A Nanobody Against an Enterococcus YlbF Family Regulator: A Worked Series of Variants

The target in this example was a YlbF family regulator from Enterococcus, possibly a single domain of the full protein. The binder was a nanobody, a single antibody domain that meets its target mainly through three loops, CDR1, CDR2 and CDR3. Both chains are numbered sequentially from the first residue shown, so the nanobody numbers do not follow an antibody numbering scheme.

Target sequence: MIYDEAFFEIEDQIDSLVTVIKASETCRNYQIAKQTMHQDPVAQELMRTFSEKKLDFERIEAYGAYAPDFKEKKRAMRTAKRQLDLNEQVSEYRWSETQLQRLLDELTVAISTCFSPTVKVDAGSPFFQSKSSCGGNCHARG

Starting nanobody sequence: QVQLVETGGGLVQPGGSLRLSCTASGFTGKIYIATWYRQAPGKQRELVAVIFTLTGVANYTDSVRGRFTISRDNTKNMVYLQMNSLKPEDTAVYYCNVNLGPSWGQGTQVTVSS

Modelled complex:
């Protein structure tokens, strides 16, 4: 396959930007928050608990209404998820991840515009616009 | 067809300041990423600064961090590079780019010399 000069110009710019993003404060904040969460014993226990309850629910999920403990295991999973999400270190990790994803989405849109300037592209991650607007977290914190 | 015009270069003494401007014309979409590059004689073009316009986040190569500031006027499709504490090694032709486009302007010469 033969690429034209315009293709190589775009590729070179992407390579330069990836280098700068890796060195960015946004990326650094994400790495710090990730490490802090992984080193926090409370956050780690909450993650283990959620994983356990999620697995318990997934084991019986295929049976749906025929599983007599379906609602119980679903509620246990959701309760564990809520406790995990309320943890400060987990919350900081999720926030920093969202900020990094927003930068990557902008890059993705710019790349798409280079190849198809008339085609509209949704910015990658769902944003969880409800989560980015933090309906639960932002609302709960006021 | 995006056309890029860089202005604001010139001759300045070490420690001086310059403000570069970039006008993008023929552009019908939004600017998501704006960048400044520079190319010194005999060297490859290198990224100097980038701004992500939705978040407002700016980043710089190490050699200019703390001395250069990239900014954008959201109302005029203009991109700026404020260069302070200029050094002889900043001597180069400076180019802007928007949205990673393959087109380049003629650039603007910055010369830092005694």
């Amino acid at each position: 396959m033969i690429y034209d000069e315009a293709f190589f110009e775009i590729e070179d710019q992407i390579d330069s930007l990836v280098t700068v993003i890796k060195a960015s404060e946004t990326c650094r904040n994400y790495q710090i928050a990730k490490q802090t969460m992984h080193q926090d014993p409370v956050a780690q226990e909450l993650m283990r608990t959620f994983s356990e309850k999620k697995l318990d629910f997934e084991r019986i999920e295929a049976y749906g209404a025929y599983a007599p403990d379906f609602k119980e295991k679903k509620r246990a999973m959701r309760t564990a998820k809520r406790q995990l999400d309320l943890n400060e270190q987990v919350s900081e990790y999720r926030w920093s991840e969202t900020q990094l994803q927003r930068l990557l989405d902008e890059l993705t849109v710019a790349i798409s515009t280079c190849f198809s300037p008339t085609v509209k592209v949704d910015a990658g991650s769902p944003f969880f616009q409800s989560k980015s607007s933090c309906g639960g977290n932002c609302h709960a914190r006021g | 067809q995006v056309q890029l015009v860089e202005t604001g270069g010139g001759l300045v003494q070490p420690g001086g300041s310059l403000r570069l401007s970039c006008t993008a014309s023929g552009f019908t979409g939004k600017i998501y990423i704006a960048t400044w590059y520079r190319q010194a004689p005999g060297k490859q073009r290198e990224l100097v600064a980038v701004i992500f316009t939705l978040t407002g986040v700016a980043n710089y190569t190490d050699s200019v961090r703390g001395r250069f500031t990239i900014s954008r006027d959201n109302t005029k499709n203009m991109v700026y590079l404020q260069m302070n504490s200029l050094k002889p090694e900043d001597t180069a032709v400076y180019y802007c780019n928007v949205n990673l486009g393959p087109s380049w302007g003629q650039g603007t010469q910055v010369t830092v010399s005694s």

Every structure and every outcome described here was computed, not measured; whether any of these nanobodies binds in reality is unknown.

The site on the target was built mostly from helices. Much of it was nonpolar, with Ala6, Ile10, Ile14, Leu17, Val20, Ile21, Leu103, Leu107, Val109, Ala110 and Ile111 among its residues. Polar and charged groups were set among them, notably Glu9, Gln13, Arg102 and Glu106. In the starting model, CDR1 of the nanobody placed Tyr32 on Val109 and Ile33 on Leu17, Leu107 and Ala110. CDR2 lay along Leu103 and Glu106, and CDR3 reached Gln13, Leu17 and Ala110 through Leu100. From the framework, Arg45 formed a salt bridge with the target's Glu9, and Trp104 hydrogen-bonded to the same residue. Each variant below was compared with the best design up to that point, called the reference.

The first variant was I33R/L54A. The likely effect of the pair was that binding got much weaker, and the starting design remained the reference. Ile33, in CDR1, had packed against the target's Leu17, Leu107 and Ala110. Leu54, in CDR2, had packed against Glu106 and hydrogen-bonded to it through its backbone. The model found no dependable placement for the variant, so no new contacts can be described. A plausible inference is that a charged arginine suited the nonpolar surroundings of position 33 poorly, though the share owed to L54A is unknown.

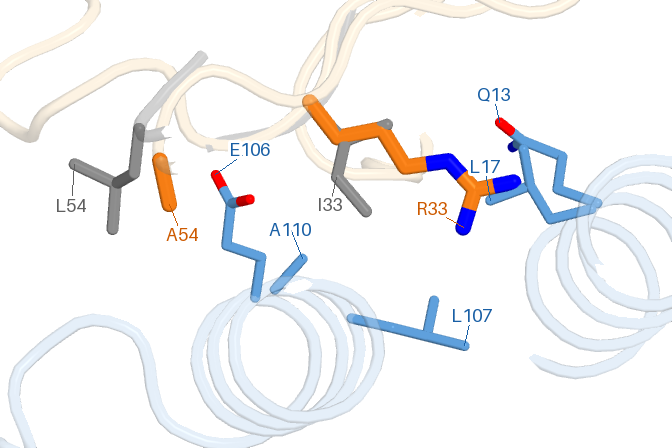
Close-up of I33R/L54A, laid onto the earlier design's pose, with the old side chains gray, the new ones orange, and the target's Gln13, Leu17, Glu106, Leu107 and Ala110 blue. These views use one predicted model apiece and draw its polar contacts as dashes; the text counts only contacts that most of the models share.

Next, F52R/T53S/L54Y/L100P was examined. Binding to the target was predicted to be greatly diminished by it, and the reference stayed as it was. In CDR2, Phe52 had packed on the target's Ile21, Leu103 and Glu106, while Thr53 and Leu54 had both made backbone hydrogen bonds to Glu106. In CDR3, Leu100 had packed on Gln13, Leu17 and Ala110, with a backbone hydrogen bond to Gln13. With all four replaced, the predicted arrangement was too uncertain to read. Proline has no backbone N–H to donate, which may have disturbed CDR3, but the four effects cannot be separated.

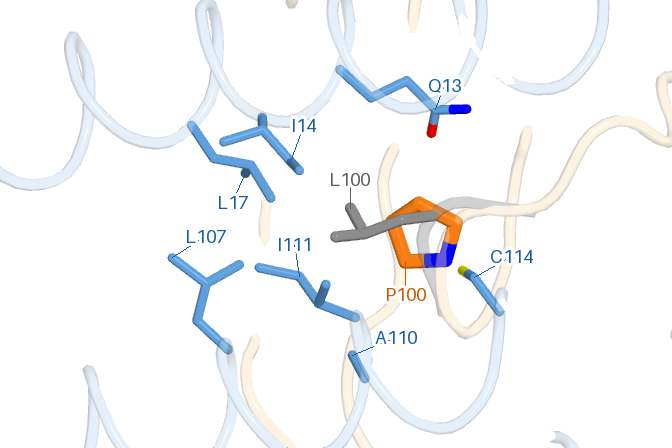
Close-up of L100P from this variant, laid onto the earlier design's pose, with the target's Gln13, Ile14, Leu17, Leu107, Ala110, Ile111 and Cys114.

With N97Y/L100E, the computed affinity of the binder for the target fell sharply, and the reference was kept. Both residues belong to CDR3. Asn97 had only grazed the target's Gln13, whereas Leu100 had held the contacts with Gln13, Leu17 and Ala110 already described. Again no trustworthy pose emerged. Glutamate's negative charge was probably a poor exchange for leucine's nonpolar side chain beside Leu17 and Ala110, although N97Y may have contributed.

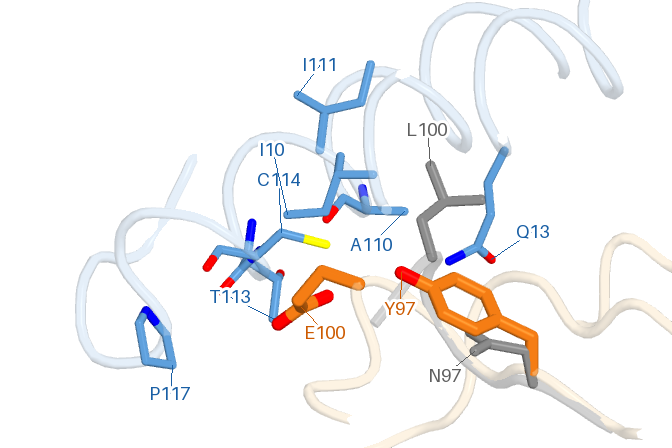
Close-up of N97Y/L100E, laid onto the earlier design's pose, with the target's Ile10, Gln13, Ala110, Ile111, Thr113, Cys114 and Pro117.

The next variant carried one replacement, G101H. Its likely effect was that binding got stronger, and it became the reference. Position 101 is in CDR3, and its backbone hydrogen bond to the target's Gln13 was present before and after. The differences lay nearby: Leu100 gained packing on Ile14 and Leu107 while giving up Ala110, and the framework residue Tyr37 came to rest on Ser16. Since glycine is unusually flexible, histidine may have helped by steadying the loop; no new contact of its own side chain was seen.

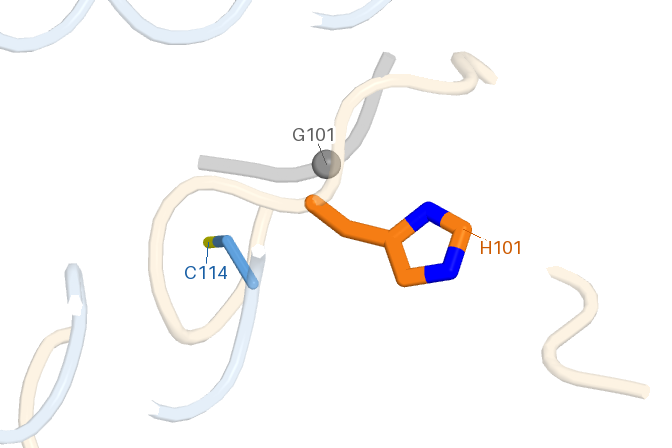
Close-up of G101H, with the target's Cys114.

I33V/G56D/L100G/H101D was examined against this new reference. Binding to the target was predicted to be greatly diminished by it, so G101H stayed in place. Ile33 had packed on the target's Leu17, Leu107 and Ala110, and Gly56, in CDR2, had made no lasting contact. Leu100 had packed on Gln13, Ile14, Leu17 and Leu107, and both it and His101 had made backbone hydrogen bonds to Gln13. The variant could not be placed with confidence. Glycine at position 100 removed a whole nonpolar side chain, a likely contributor, but the other three replacements cloud the comparison.

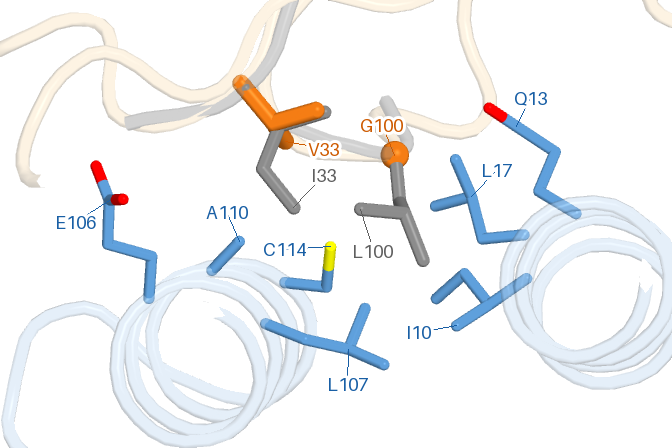
Close-up of I33V/L100G from this variant, laid onto the earlier design's pose, with the target's Ile10, Gln13, Leu17, Glu106, Leu107, Ala110 and Cys114.

With I33V/T53V/T55E/P102S, the predicted affinity of the binder for the target rose, and all four replacements were carried forward. Val33 kept packing on the target's Ala110 but no longer reached Leu17 or Leu107. Val53 retained the backbone hydrogen bond to Glu106. In CDR2, Glu55 still lay against Arg102 and Leu103, as Thr55 had, and bonded to Glu106 through its backbone, even though its own negative charge sat near that acid. In CDR3, Ser102 kept proline's contacts with Ala6 and Ile10. Elsewhere, Tyr32 added contacts with Glu106 and Ala110, and Asn97 gained a hydrogen bond to Gln13, while Leu100 lost its backbone bond to Gln13. Glutamate's attraction to the positive Arg102 may have offset its repulsion from Glu106, but the gain belongs to the group as a whole.

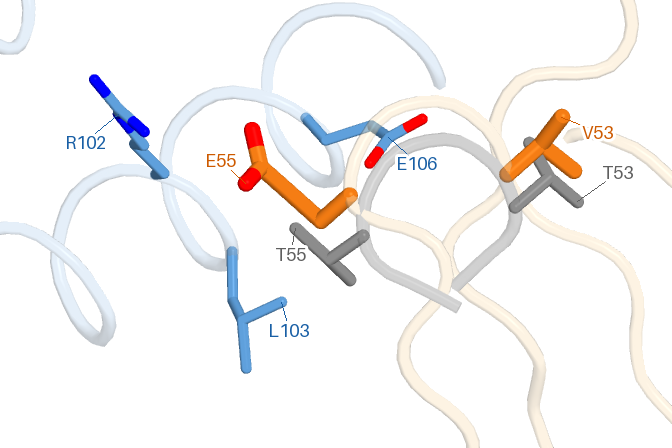
Close-up of T53V/T55E from this variant, with the target's Arg102, Leu103 and Glu106.

The following variant was G29T/N59L. Its likely effect was that binding got stronger, and both replacements joined the reference. In CDR1, Gly29 had made no steady contact, whereas Thr29 packed on the target's Thr113. In CDR2, Asn59 had touched Val20 and Ser24; Leu59 kept both and added Ile21. Leucine's nonpolar side chain was well matched to Val20 and Ile21, a reasonable inference, though the two replacements were never tested apart.

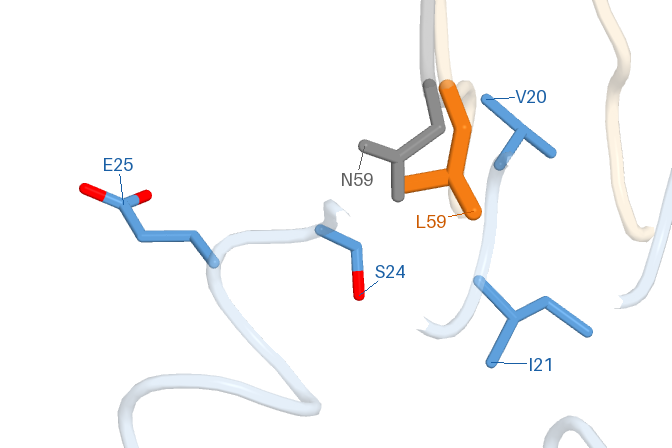
Close-up of N59L from this variant, with the target's Val20, Ile21, Ser24 and Glu25.

T35G/V50I/L54K/L100F was examined next. Binding to the target was predicted to be greatly diminished by it, and the reference did not change. Thr35, in CDR1, had made only slight contact with the target's Leu17, and Gly35 made none. Ile50, in CDR2, packed on Leu17 just as Val50 had. Lys54 lost leucine's packing and backbone hydrogen bond at Glu106. Phe100 kept Gln13, Ile14 and Leu17 but exchanged Leu107 for Cys114. The whole binder shifted, and Thr29 and Tyr32 lost contacts with Thr113, Glu106 and Val109. The larger, rigid ring at position 100 may have forced part of that shift, but this cannot be isolated.

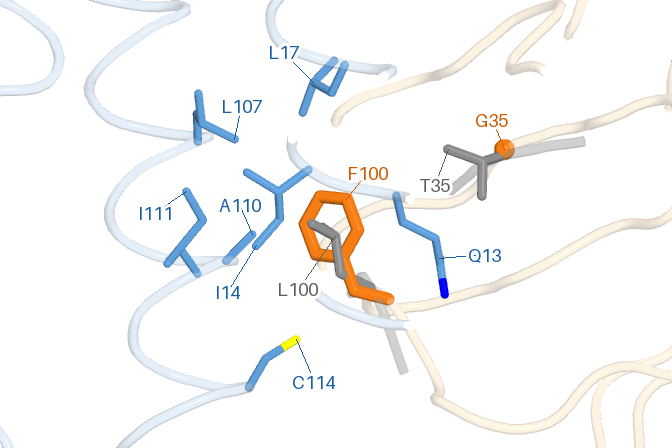
Close-up of T35G/L100F from this variant, with the target's Gln13, Ile14, Leu17, Leu107, Ala110, Ile111 and Cys114.

With T29S/V57I/L59I/N97R, the modelled affinity of the binder for the target fell sharply, and the reference held. Thr29 had packed on the target's Thr113, Val57 (CDR2) on Leu103, and Leu59 on Val20, Ile21 and Ser24, while Asn97 had hydrogen-bonded to Gln13. No reliable pose was obtained. Three of the replacements were conservative; N97R, which brought in length and positive charge, was the most drastic and perhaps the most disruptive, but nothing here proves it.

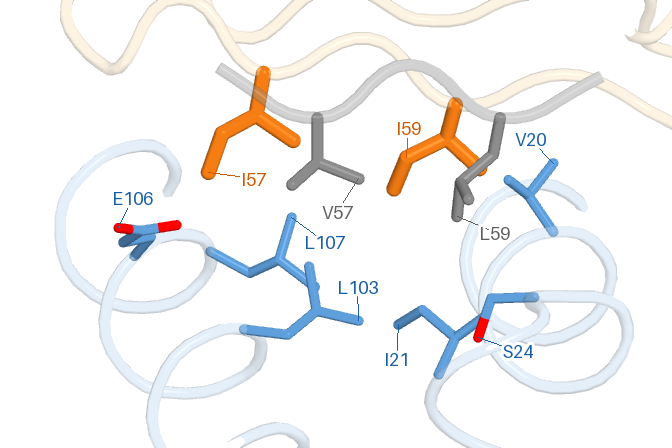
Close-up of V57I/L59I from this variant, with the target's Val20, Ile21, Ser24, Leu103, Glu106 and Leu107.

A single replacement, L100S, came next. Its likely effect was that binding got much weaker, and Leu100 was retained. In the reference, this CDR3 leucine had packed on the target's Gln13, Ile14, Leu17 and Leu107. With serine the model no longer gave a dependable pose. Because nothing else had changed, the predicted loss can be assigned to this position: serine is small and polar, and probably could not replace leucine's nonpolar contacts.

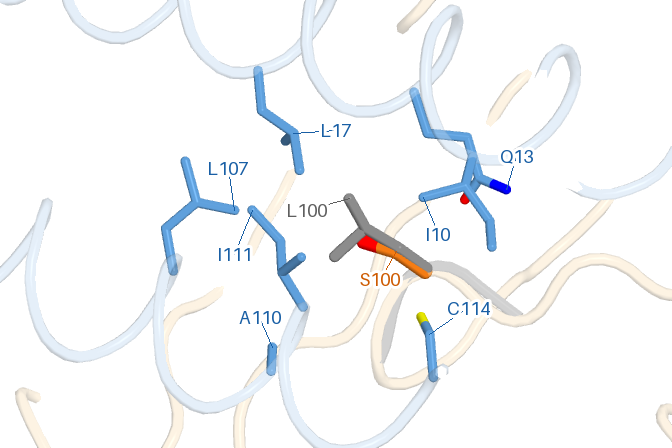
Close-up of L100S, laid onto the earlier design's pose, with the target's Ile10, Gln13, Leu17, Leu107, Ala110, Ile111 and Cys114.

Y32W/L59Y was examined against the same reference. Binding to the target was predicted to be greatly diminished by it, and neither replacement was kept. Tyr32 had packed on the target's Glu106, Val109, Ala110 and Thr113; Trp32 kept all but Thr113. Tyr59 gave up Ile21, though it held Val20 and Ser24, met Leu103 and gained a hydrogen bond to Thr26. Val57 meanwhile lost Leu103. The bulkier tyrosine may have displaced Val57, yet these modest changes do not account for so large a fall.

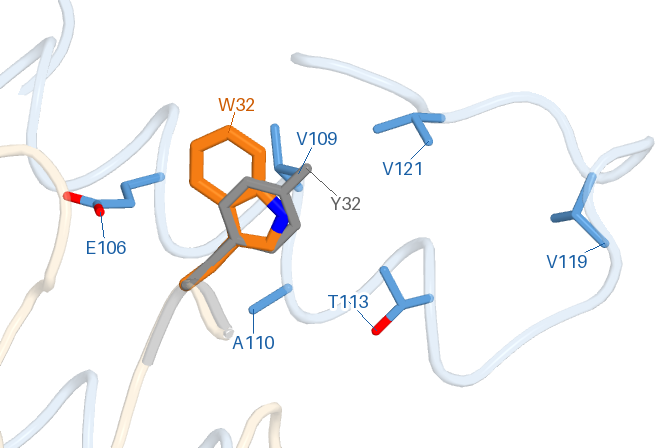
Close-up of Y32W from this variant, with the target's Glu106, Val109, Ala110, Thr113, Val119 and Val121.

With F52I/L100Y, the predicted affinity of the binder for the target fell sharply, and the reference was unchanged. Ile52 kept the target's Leu103 and Glu106 and gained Leu107, but lost Ile21. Tyr100 kept Gln13, gave up Ile14, Leu17 and Leu107, and packed instead on Ile10, Ala110 and Ile111. Contacts from Thr29, Tyr37 and Asn97 to Thr113, Ser16 and Gln13 also disappeared. Tyrosine's size and hydroxyl group probably fitted leucine's place badly, but F52I was changed at the same time.

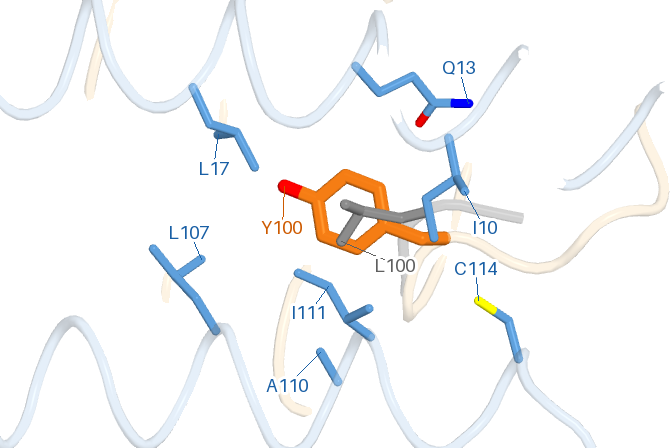
Close-up of L100Y from this variant, with the target's Ile10, Gln13, Leu17, Leu107, Ala110, Ile111 and Cys114.

The next variant was Y32A/V50I/L100Y/S102D. Its likely effect was that binding got much weaker, and the reference stood. Tyr32 had covered the target's Glu106, Val109, Ala110 and Thr113; Val50 had packed on Leu17, Leu100 on its four neighbors, and Ser102 on Ala6 and Ile10. The variant's position on the target could not be predicted reliably. Alanine's loss of the aromatic ring was one likely cause among several that cannot be told apart.

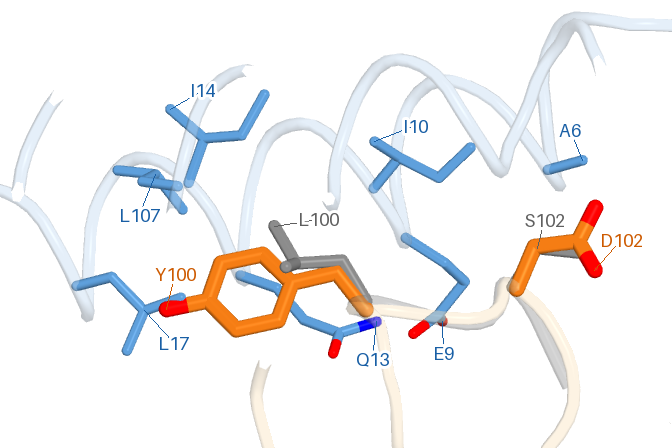
Close-up of L100Y/S102D from this variant, laid onto the earlier design's pose, with the target's Ala6, Glu9, Ile10, Gln13, Ile14, Leu17 and Leu107.

T29S/N99F was then examined. Binding to the target was predicted to be diminished by it, and the reference was kept. Ser29 made only a faint contact with the target's Thr113. In CDR3, Asn99 had packed on Ala110, whereas Phe99 packed on Gln13, Ile14, Leu17 and Leu107, the residues already used by Leu100. Leu100 gained a backbone hydrogen bond to Gln13 and packing on Ile111 and Cys114, but Val33, Tyr37 and Leu47 lost contacts with Ala110, Ser16 and Leu17. The large phenylalanine may have crowded its neighbors, outweighing its own new contacts.

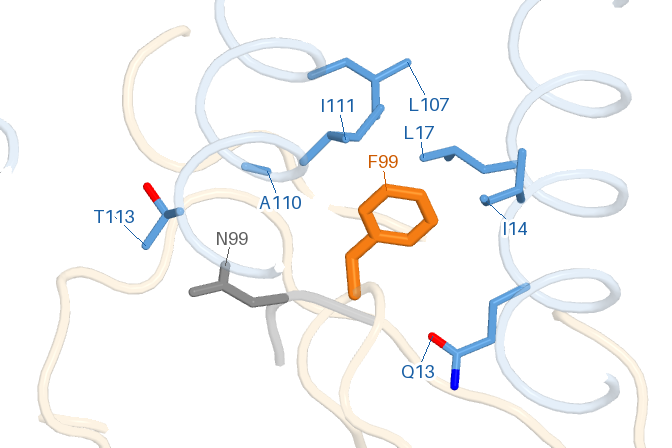
Close-up of N99F from this variant, with the target's Gln13, Ile14, Leu17, Leu107, Ala110, Ile111 and Thr113.

With Y32K/L54V/E55Y/N99D, the computed affinity of the binder for the target fell, and the reference again remained. Lys32 kept only Val109 of tyrosine's four contacts. Val54 preserved both of leucine's interactions with Glu106. Tyr55 kept the backbone hydrogen bond to Glu106 and the contact with Arg102 but lost Leu103, and Asp99 made only weak contact with Ala110 and Cys114. Thr29 also lost Thr113. Lysine's flexible, charged chain was probably a poor substitute for an aromatic ring at position 32, though the four replacements were not separated.

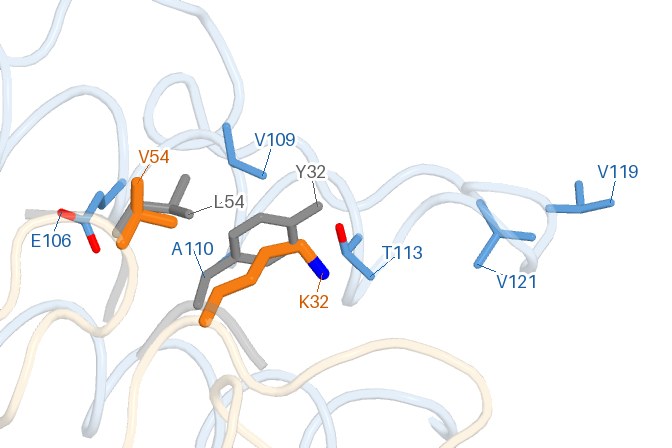
Close-up of Y32K/L54V from this variant, with the target's Glu106, Val109, Ala110, Thr113, Val119 and Val121.

The best design overall was therefore the reference reached with G29T/N59L. It combined G29T, I33V, T53V, T55E, N59L, G101H and P102S, and its predicted binding was far stronger than that of the starting nanobody.

Final nanobody sequence: QVQLVETGGGLVQPGGSLRLSCTASGFTTKIYVATWYRQAPGKQRELVAVIFVLEGVALYTDSVRGRFTISRDNTKNMVYLQMNSLKPEDTAVYYCNVNLHSSWGQGTQVTVSS

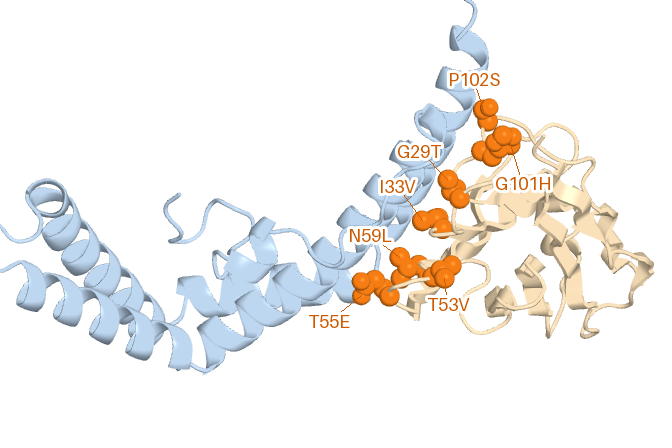
The whole final complex, with the target pale blue, the binder pale orange, and the side chains that differ from the start shown as orange spheres.

Taken together, the predictions favor a binder that lays nonpolar side chains along the target's helices and keeps a few polar anchors. The clearest lesson concerns position 100, where leucine packed on Gln13, Ile14, Leu17 and Leu107. Serine alone was enough to cause a large predicted loss, and every variant with proline, glutamate, glycine, phenylalanine or tyrosine there also fared far worse, though always in company. A medium-sized, nonpolar side chain is favored, and polar, charged, missing or bulky ones are best avoided. At position 101, histidine was favored over glycine on its own evidence.

The other lessons are less certain, because the replacements came in groups. Position 32 appears to want tyrosine, reaching Glu106, Val109, Ala110 and Thr113; tryptophan, alanine and lysine all appeared in weaker variants. Position 33 tolerated valine, but arginine is a poor prospect there. Position 59 seems to suit leucine, facing Val20 and Ile21, and position 29 threonine, touching Thr113. Phe52 and Leu54 are best left in place beside Leu103 and Glu106, although valine at 54 kept its contacts. Glutamate at 55 was acceptable beside Arg102 despite the nearby Glu106, and serine at 102 was accommodated against Ala6 and Ile10. Asn97, which hydrogen-bonds to Gln13, and the small contact of Asn99 also merit keeping. Arg45 and Trp104, both held to Glu9, were never varied; their contacts argue for leaving them alone, but their importance was not tested.